The target is a universal stress protein from Planococcaceae: MYKKILVAVDGSENSKRAGKHAAHLAAISKDTEVTVVYVSDFDEDSQEKVHDGGQLEFELSRKKKMQSIREQLELNETFYKIEVMHGRPAPVIIEMANEGEFDLVVIGSRGLNPVSKILLGGVSQKVVNHSHCPVLVVK

The starting antibody Fv, with heavy (HC) and light (LC) chains each numbered sequentially: VH: EVQLQQSGPELVKPGASVKVSCKASGYTFRVFRMYWVKQNHGESLEWIAYIEPYSGFTFYNQKFQGKATVTLDKSSSTAFMHLNSLTSEDSAVYYCARRSFNKFFWGQGTLVTVSA VL: QAVVTQESALTTSPGETVTLTCRSSTGAIRAGDLANWVQEKPDHLFSGLIGVTGNRNPGVPARFSGSLTGDKAVLTITGAQTEDEAIYFCALDYDDTLVFGGGTKLTVL

Backbone model:
């Protein structure tokens, strides 16, 4: 059914469940590929560079946050790739979704720092409002 | 169609600086990294740095820290690489290259010649 | 630091199938290493062939195919043509770095 799925992860429980759903949808067809996007916060105004020591810690934390979806995709033998981006999550995810020819975007309803009882976090709300393709929001 | 158009050849003296440009066209210059690559005299390729157009995030090969500085102008969809304190060892062809999803595009190259 | 190894030279004939390989010193090449292939023709004329594993760039002939086989990334030219005579580089993207092989000089006689 879907040929190209974009799933956004940030290590939150919602994003892990989003990854699981994306993996299940991709398992339906051998022709489906999954792009996993992880957006690391970056202050454009500071323009700070990454040093080697900070790079190692960053890589280890990133790998752990994506471990769940990578394991699921490999178990299902799904063709996938991981895109690590820097910037603000919502704008980056929206630009990827609209520049790519994705059939579906999958995202958790809230991120790492949920705000009280808001049903959709700021990132998921913006992605739903600005994505050109269908968005699956996973609670 | 994606195109990366680089600035023309540079002939400069030792100790000078040079700025190479790479203008992207054919799709939105927004998200994916622009790499800078050096082709050495022996034809080997070596990455220098990358810049992410949307955020301005940069990352450098340690070998080129202090030698190269990459910047970008979002309004013109143009990335720049500045090389300082040039020596004859900096004489090379310099490429910009960009991966966009499953595709990888290259500029035509910019010859930099450092000569007394 | 990773070392990417390719055959230094290969010779084939028009119409034949030739396979170029790319190996990493850090282990088996995986989908996430984003193996890509670039063709260099005379006067430093670079053209991207394969952007990720087996995904051809626009306009690249179907005779070029990429795959991951065993521990290696592989570029296969099915039915080589004289115009395919070039240097072929493979590159791996290790998240924040791009590591190139030494290039394979393909001769088509």
């Amino acid at each position: 059914m879907y040929k190209k799925i974009l799933v956004a992860v940030d290590g939150s429980e919602n994003s892990k469940r989003a990854g699981k759903h994306a993996a299940h949808l991709a398992a339906i067809s051998k022709d489906t590929e999954v792009t996993v996007v992880y957006v690391s916060d970056f202050d454009e105004d500071s323009q700070e560079k990454v040093h080697d020591g900070g790079q190692l810690e960053f890589e280890l934390s990133r790998k752990k946050k994506m471990q769940s979806i990578r394991e699921q995709l490999e178990l299902n033998e799904t063709f996938y790739k991981i895109e690590v981006m820097h910037g603000r999550p919502a704008p980056v995810i929206i630009e990827m979704a609209n520049e790519g020819e994705f059939d579906l975007v999958v995202i958790g309803s809230r991120g790492l720092n949920p705000v009280s009882k808001i049903l959709l976090g700021g990132v998921s709300q913006k992605v739903v409002n600005h994505s050109h393709c269908p968005v699956l929001v996973v609670k | 169609e994606v195109q990366l158009q680089q600035s023309g050849p540079e002939l400069v003296k030792p100790g000078a600086s040079v700025k190479v440009s790479c203008k992207a066209s054919g799709y939105t210059f927004r998200v994916f990294r622009m790499y800078w690559v050096k082709q050495n005299h022996g034809e080997s390729l070596e990455w220098i740095a990358y810049i992410e157009p949307y955020s301005g995030f940069t990352f450098y090969n340690q070998k080129f820290q202090g030698k190269a500085t990459v910047t970008l102008d979002k309004s013109s969809s143009t990335a720049f690489m500045h090389l300082n304190s040039l020596t004859s060892e900096d004489s090379a062809v310099y490429y910009c290259a960009r991966r966009s999803f499953n595709k990888f595009f290259w500029g035509q190259g910019t010859l930099v010649t450092v000569s007394a | 630091q990773a070392v990417v190894t390719q055959e230094s030279a290969l010779t084939t004939s028009p119409g034949e199938t030739v396979t170029l390989t790319c190996r990493s010193s850090t282990g088996a090449i995986r989908a996430g290493d984003l193996a890509n292939w670039v063709q260099e023709k005379p006067d430093h004329l670079f053209s991207g062939l394969i952007g990720v594993t087996g995904n051809r760039n626009p306009g690249v002939p179907a005779r070029f195919s990429g795959s991951l086989t065993g521990d290696k990334a592989v570029l296969t030219i099915t039915g080589a043509q004289t115009e395919d005579e070039a240097i072929y580089f493979c590159a791996l993207d290790y998240d924040d770095t791009l590591v190139f092989g030494g290039g394979t000089k393909l001769t088509v006689l």

All structures and outcomes here are computed predictions of the interface, not measurements.

## Step 1: HC 32 and 54

What follows from changing HC phenylalanine 32 to leucine and HC tyrosine 54 to methionine?

The pair is computed to be favorable and gives the new parent sequence. In CDR-H2, Met54 keeps the tyrosine's packing against target Pro91, Val92 and Glu95, a partly nonpolar patch. In CDR-H1, Leu32 gives up target Met85 and Met96 and only grazes Glu99. Elsewhere, LC Ala31 meets target Tyr80, and HC Lys74 loses its salt bridge to target Glu44. These contacts do not readily explain the gain.

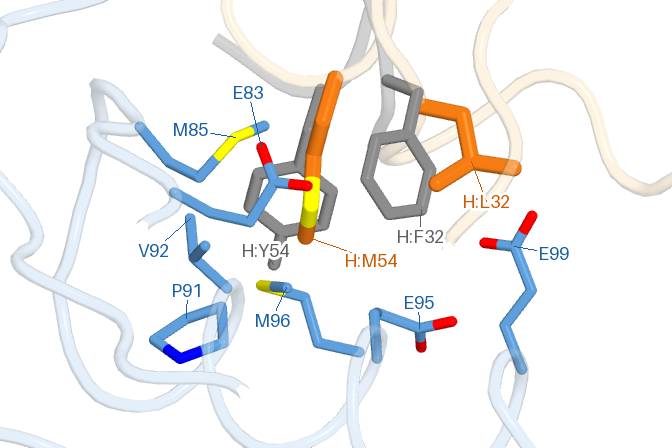
HC tyrosine 54 to methionine and phenylalanine 32 to leucine (old side chains gray, new orange), with target Met85, Val92 and Met96 in blue. In every panel, a dashed line is a polar contact in that particular model; the text goes by what most predictions agree on, which may be fewer bonds.

## Step 2: HC 57 and LC 55

How does HC phenylalanine 57 to isoleucine fare alongside LC asparagine 55 to serine?

It is computed to be strongly unfavorable, and the parent sequence stays. The CDR-H2 phenylalanine rests against target Phe42, Lys49 and His86, while the CDR-L2 asparagine hardly reaches target Glu33. The variant cannot be placed reliably, possibly because isoleucine lacks a flat ring to lay against aromatic neighbors.

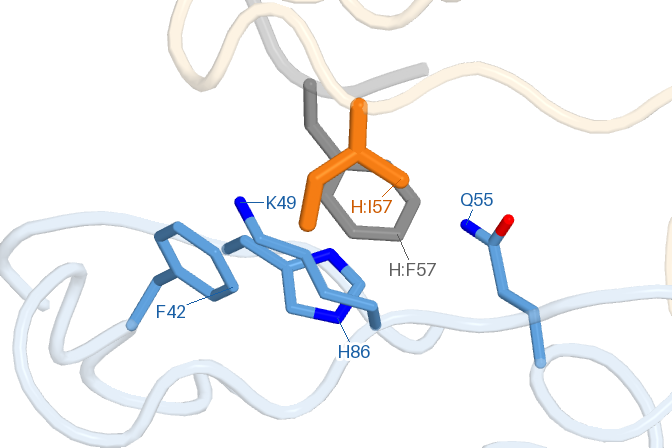
HC phenylalanine 57 to isoleucine, with target Phe42, Lys49 and His86.

## Step 3: HC 31 and 56

What about HC valine 31 to asparagine with HC glycine 56 to aspartate?

These replacements are computed to be unfavorable and are dropped. Val31 in CDR-H1 lies against target Glu95, Met96 and Glu99, whereas the more polar asparagine only brushes the surface. HC Gly56 skims target Phe42 and Gln47, and aspartate finds no lasting partner. Contacts appear elsewhere, but LC Asp96 also nears target Glu59, so both repulsion and lost packing may contribute.

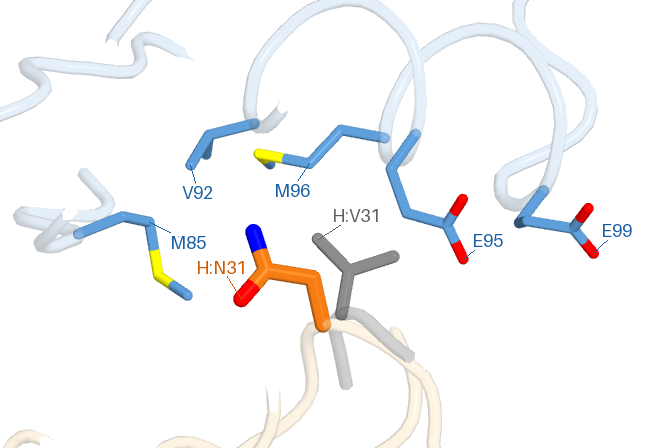
HC valine 31 to asparagine, with target Glu95, Met96 and Glu99.

## Step 4: HC 101 and LC 95

What is the effect of HC phenylalanine 101 to tyrosine plus LC aspartate 95 to lysine?

The effect is computed to be very unfavorable, so neither is kept. Phe101 in CDR-H3 nestles against target Lys81, Gly100 and Phe102, and Asp95 in CDR-L3 forms a salt bridge with target Lys63. The added hydroxyl may fit poorly, or the lysine may repel Lys63, but there is no dependable model of the variant to check.

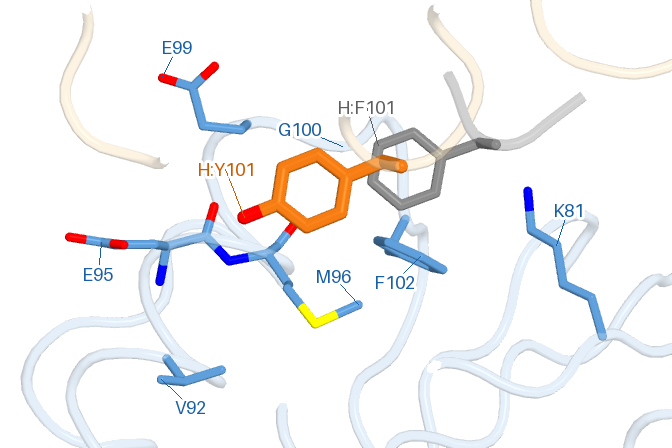
HC phenylalanine 101 to tyrosine, with target Lys81, Gly100 and Phe102.

## Step 5: HC 54 and 101

What comes of HC methionine 54 to asparagine and HC phenylalanine 101 to asparagine?

This step is computed to be unfavorable and is set aside. HC Asn54 trades packing on target Pro91, Val92 and Glu95 for a hydrogen bond to the target's His86 backbone. HC Asn101 loses the ring's contacts and just reaches target Lys4. One new hydrogen bond probably cannot repay the loss of two hydrophobic side chains.

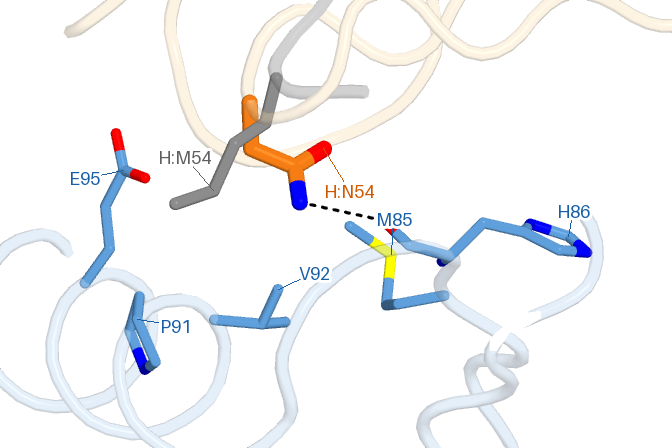
HC methionine 54 to asparagine, with target His86, Pro91 and Val92.

## Step 6: HC 57 and 102

How do HC phenylalanine 57 to isoleucine and HC asparagine 102 to serine perform together?

They are computed to be highly unfavorable, leaving the parent sequence unchanged. The replacements remove the ring beside target Phe42 and His86 and shorten the CDR-H3 side chain that hydrogen-bonds to target Glu33. No trustworthy arrangement emerges. Isoleucine is shared with step 2, which casts suspicion on it without isolating it.

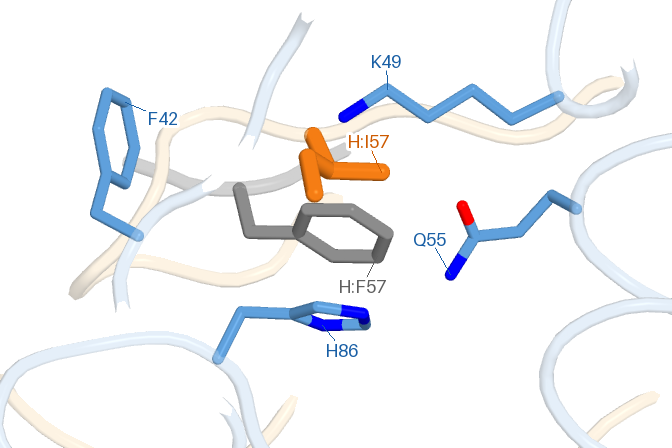
HC phenylalanine 57 to isoleucine, with target Phe42, Gln55 and His86.

## Step 7: HC 52 and 55

What happens with HC glutamate 52 to asparagine and HC serine 55 to threonine?

The combination is computed to be strongly unfavorable and is discarded. Both original CDR-H2 residues hydrogen-bond to the backbone of target His86, and the glutamate also bonds to its side chain. The variant's position is uncertain, but a shorter amide or an extra methyl group could upset this geometry.

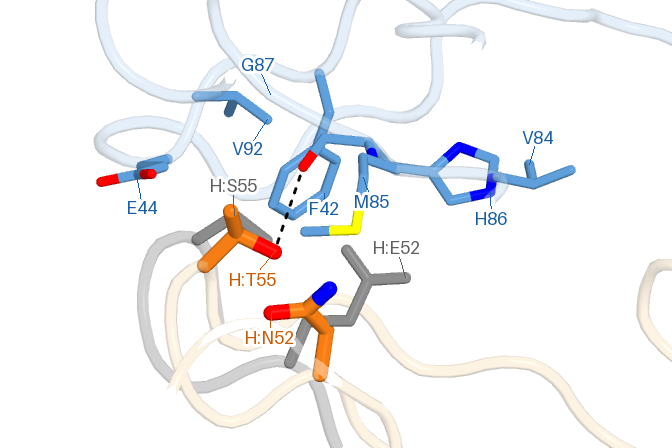
HC serine 55 to threonine and glutamate 52 to asparagine, with target Phe42, Met85 and His86.

## Step 8: HC 32 and 55

Where does HC leucine 32 to isoleucine with HC serine 55 to aspartate lead?

The result is computed to be very unfavorable, and the parent sequence stands. HC Leu32 has only a glancing contact with target Glu99, whereas HC Ser55 sits against target Phe42 and bonds to His86. Placing a charge there seems the likelier problem, although the new contacts cannot be resolved.

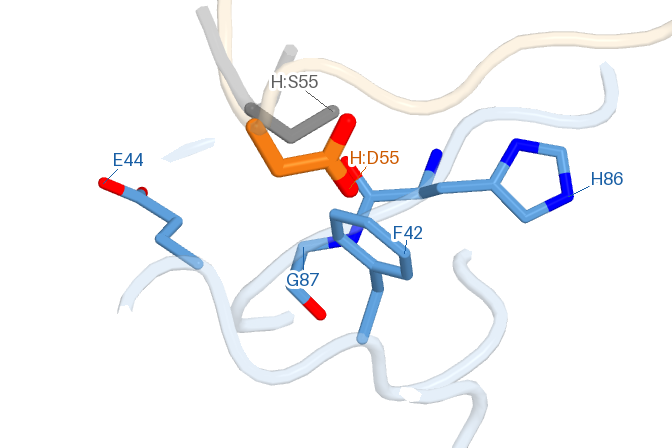
HC serine 55 to aspartate, overlaid on the parent's pose, with target Phe42, Glu44 and His86.

## Step 9: LC 95 and 96

What do LC aspartate 95 to leucine and LC aspartate 96 to glutamate bring?

Together they are computed to be favorable, and both enter the parent sequence. CDR-L3 gives up salt bridges to target Lys63 and Arg62. Instead, Leu95 leans on target Glu59, and Glu96 meets target Val84 without the aspartate's closeness to negatively charged target Glu83. Among other shifts, LC Arg30 gains a salt bridge to target Glu74. New pairing, packing and reduced repulsion may outweigh the losses.

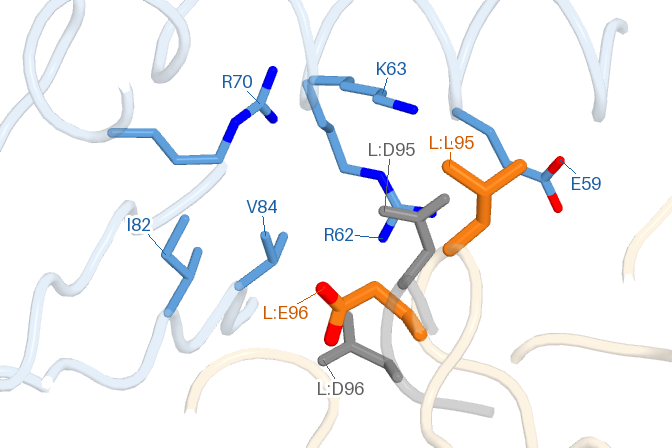
LC aspartate 96 to glutamate and aspartate 95 to leucine, with target Glu59, Arg62, Lys63 and Val84.

## Step 10: HC 55 and 57

How does the design respond to HC serine 55 to arginine and HC phenylalanine 57 to leucine?

This pair is computed to be sharply unfavorable and is not retained. Both original residues touch target Phe42 and His86, and the variant has no convincing placement. Arginine may crowd the serine's niche, while leucine may cover less than the ring does.

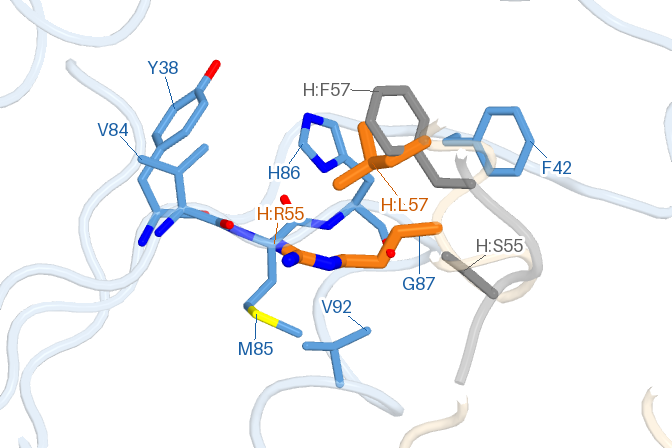
HC serine 55 to arginine and phenylalanine 57 to leucine, overlaid on the parent's pose, with target Phe42 and His86.

## Step 11: LC 55 and 93

What results from LC asparagine 55 to tyrosine and LC aspartate 93 to arginine?

The step is computed to be favorable, and the parent sequence takes both replacements. Neither original residue has a consistent target partner. Tyr55 in CDR-L2 now hydrogen-bonds to target Glu33, while Arg93 in CDR-L3 bonds to the target's Ile82 backbone and forms a salt bridge with Glu83. The longer side chains appear to suit these acidic strands, even though HC Arg33 loses its own bridge to target Glu83 and LC Glu96 leaves target Val84 for the like-charged Glu59.

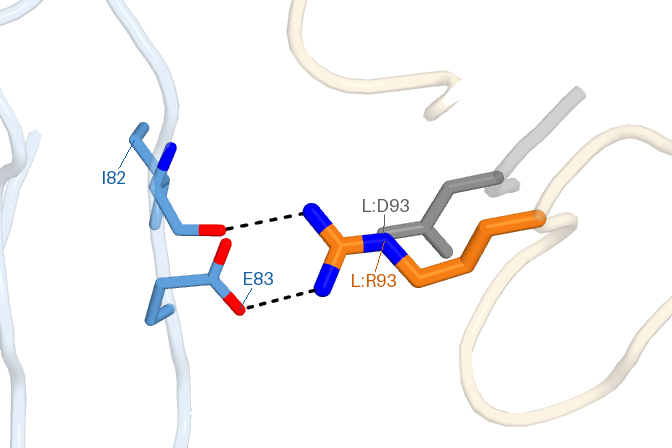
LC aspartate 93 to arginine, with target Ile82 and Glu83.

## Step 12: LC 31 and 97

What about LC alanine 31 to tyrosine with LC threonine 97 to histidine?

The variant is computed to be unfavorable and goes no further. In CDR-L1, Tyr31 keeps the alanine's contact with target Phe79, adds Tyr80 and Lys81, and hydrogen-bonds to Glu33. In CDR-L3, His97 loses only a faint touch on target Asp52. The richer contacts leave this outcome unexplained.

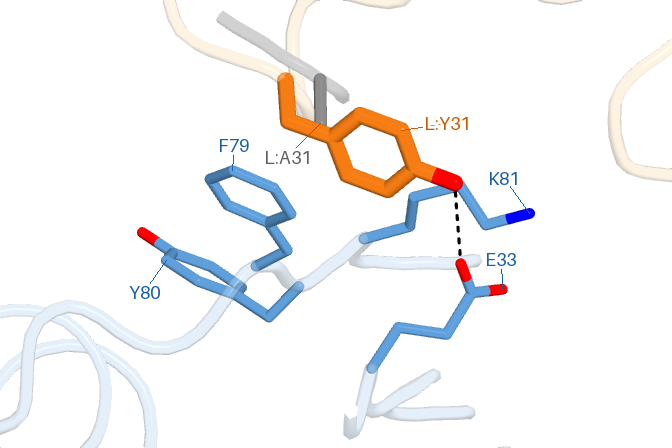
LC alanine 31 to tyrosine, with target Glu33, Phe79, Tyr80 and Lys81.

## Step 13: HC 52 and 102

How do HC glutamate 52 to serine and HC asparagine 102 to aspartate turn out?

They are computed to be strongly unfavorable, and both are dropped. HC Ser52, probably too short, loses the glutamate's hold on target Met85 and His86. HC Asp102 keeps only slight contact with target Lys81 in place of a hydrogen bond, despite their opposite charges. The antibody shifts, bringing HC Tyr50 into a hydrogen bond with target His86 but LC Arg30 near like-charged target Arg70.

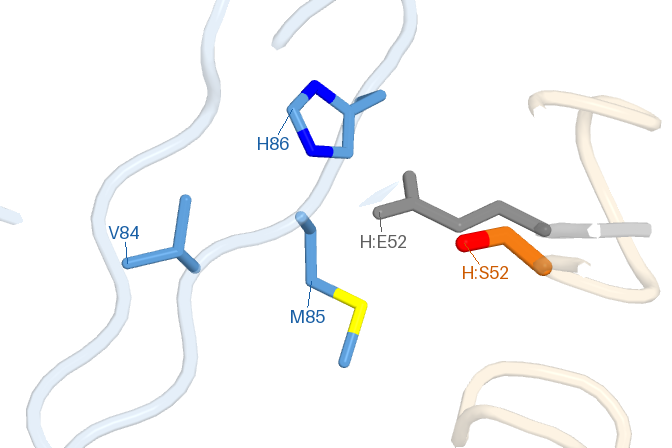
HC glutamate 52 to serine, with target Val84, Met85 and His86.

## Step 14: HC 55 and 59

What follows from HC serine 55 to lysine and HC phenylalanine 59 to aspartate?

The outcome is computed to be highly unfavorable, so the parent sequence remains. Phe59 in CDR-H2 lies across target Val50, His51, Asp52 and Gln55. Aspartate could forfeit that packing and repel Asp52, while lysine may be too long for the serine's place beside target His86. The variant's own contacts are too uncertain to confirm either idea.

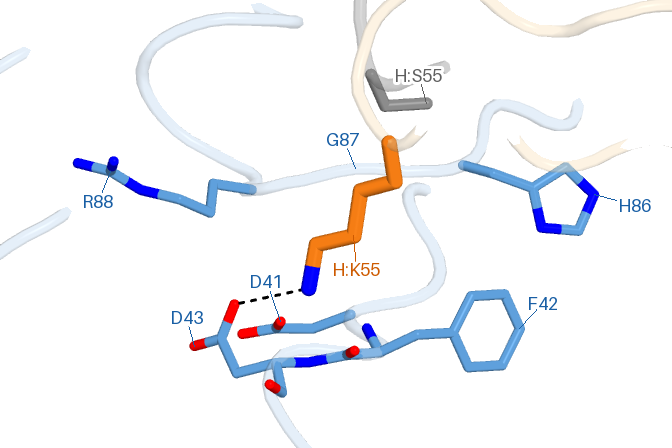
HC serine 55 to lysine, with target Phe42, His86 and Arg88.

## Step 15: HC 56 and 102

What is the effect of HC glycine 56 to aspartate with HC asparagine 102 to arginine?

It is computed to be very unfavorable, and neither replacement is adopted. HC Gly56 merely skims target Phe42, and HC Asn102 hydrogen-bonds to target Lys81. No reliable complex is predicted. Arginine may repel that lysine, and glycine, also replaced in step 3, may allow a loop shape that aspartate resists.

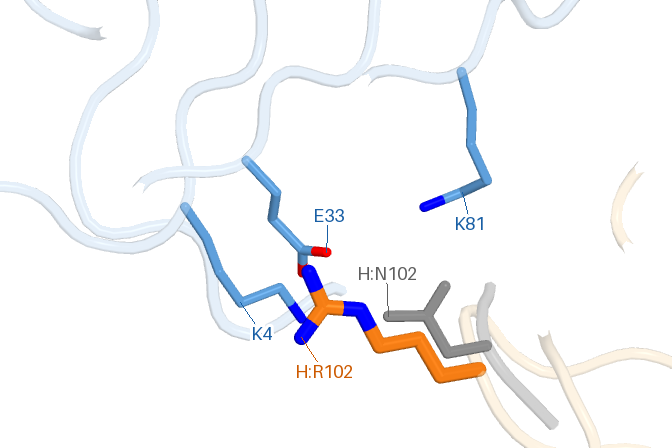
HC asparagine 102 to arginine, overlaid on the parent's pose, with target Lys4, Glu33 and Lys81.

## What the predictions favor

The best design combines steps 1, 9 and 11: VH: EVQLQQSGPELVKPGASVKVSCKASGYTFRVLRMYWVKQNHGESLEWIAYIEPMSGFTFYNQKFQGKATVTLDKSSSTAFMHLNSLTSEDSAVYYCARRSFNKFFWGQGTLVTVSA VL: QAVVTQESALTTSPGETVTLTCRSSTGAIRAGDLANWVQEKPDHLFSGLIGVTGYRNPGVPARFSGSLTGDKAVLTITGAQTEDEAIYFCALRYLETLVFGGGTKLTVL

It carries HC Leu32 and Met54 with LC Tyr55, Arg93, Leu95 and Glu96. It is computed to be far more favorable than the start, with moderate confidence in its interface.

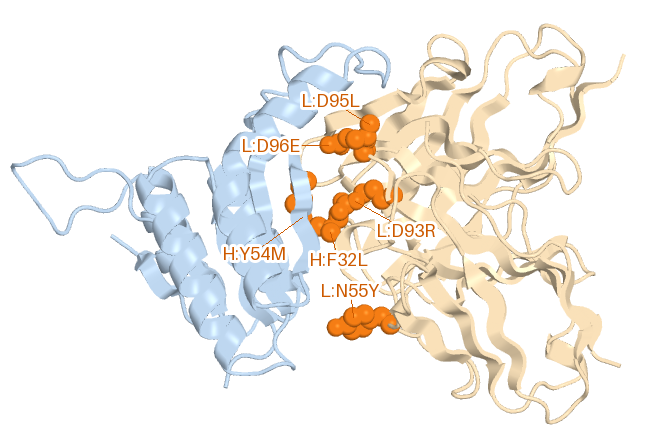
The final complex, with the target pale blue, the antibody pale orange and the replaced side chains as orange spheres.

Because replacements come in pairs, preferences at single positions are inferences. The predictions favor a CDR-H2 built around target His86 and Phe42, with glutamate at HC 52, a small serine at 55, glycine at 56 and an aromatic ring at 57. They favor hydrophobic side chains at HC 54, 59 and 101, facing target Val92, Val50 and Phe102 respectively, and a neutral asparagine at HC 102 beside target Lys81.

On the light chain, they favor long hydrogen-bond donors at 55 and 93 that reach target Glu33 and Glu83, and leucine and glutamate over aspartates at 95 and 96. They weigh against bulk or charge at HC 55, shortening HC 52, charging HC 102, and exchanging the hydrophobic packing residues for small polar ones.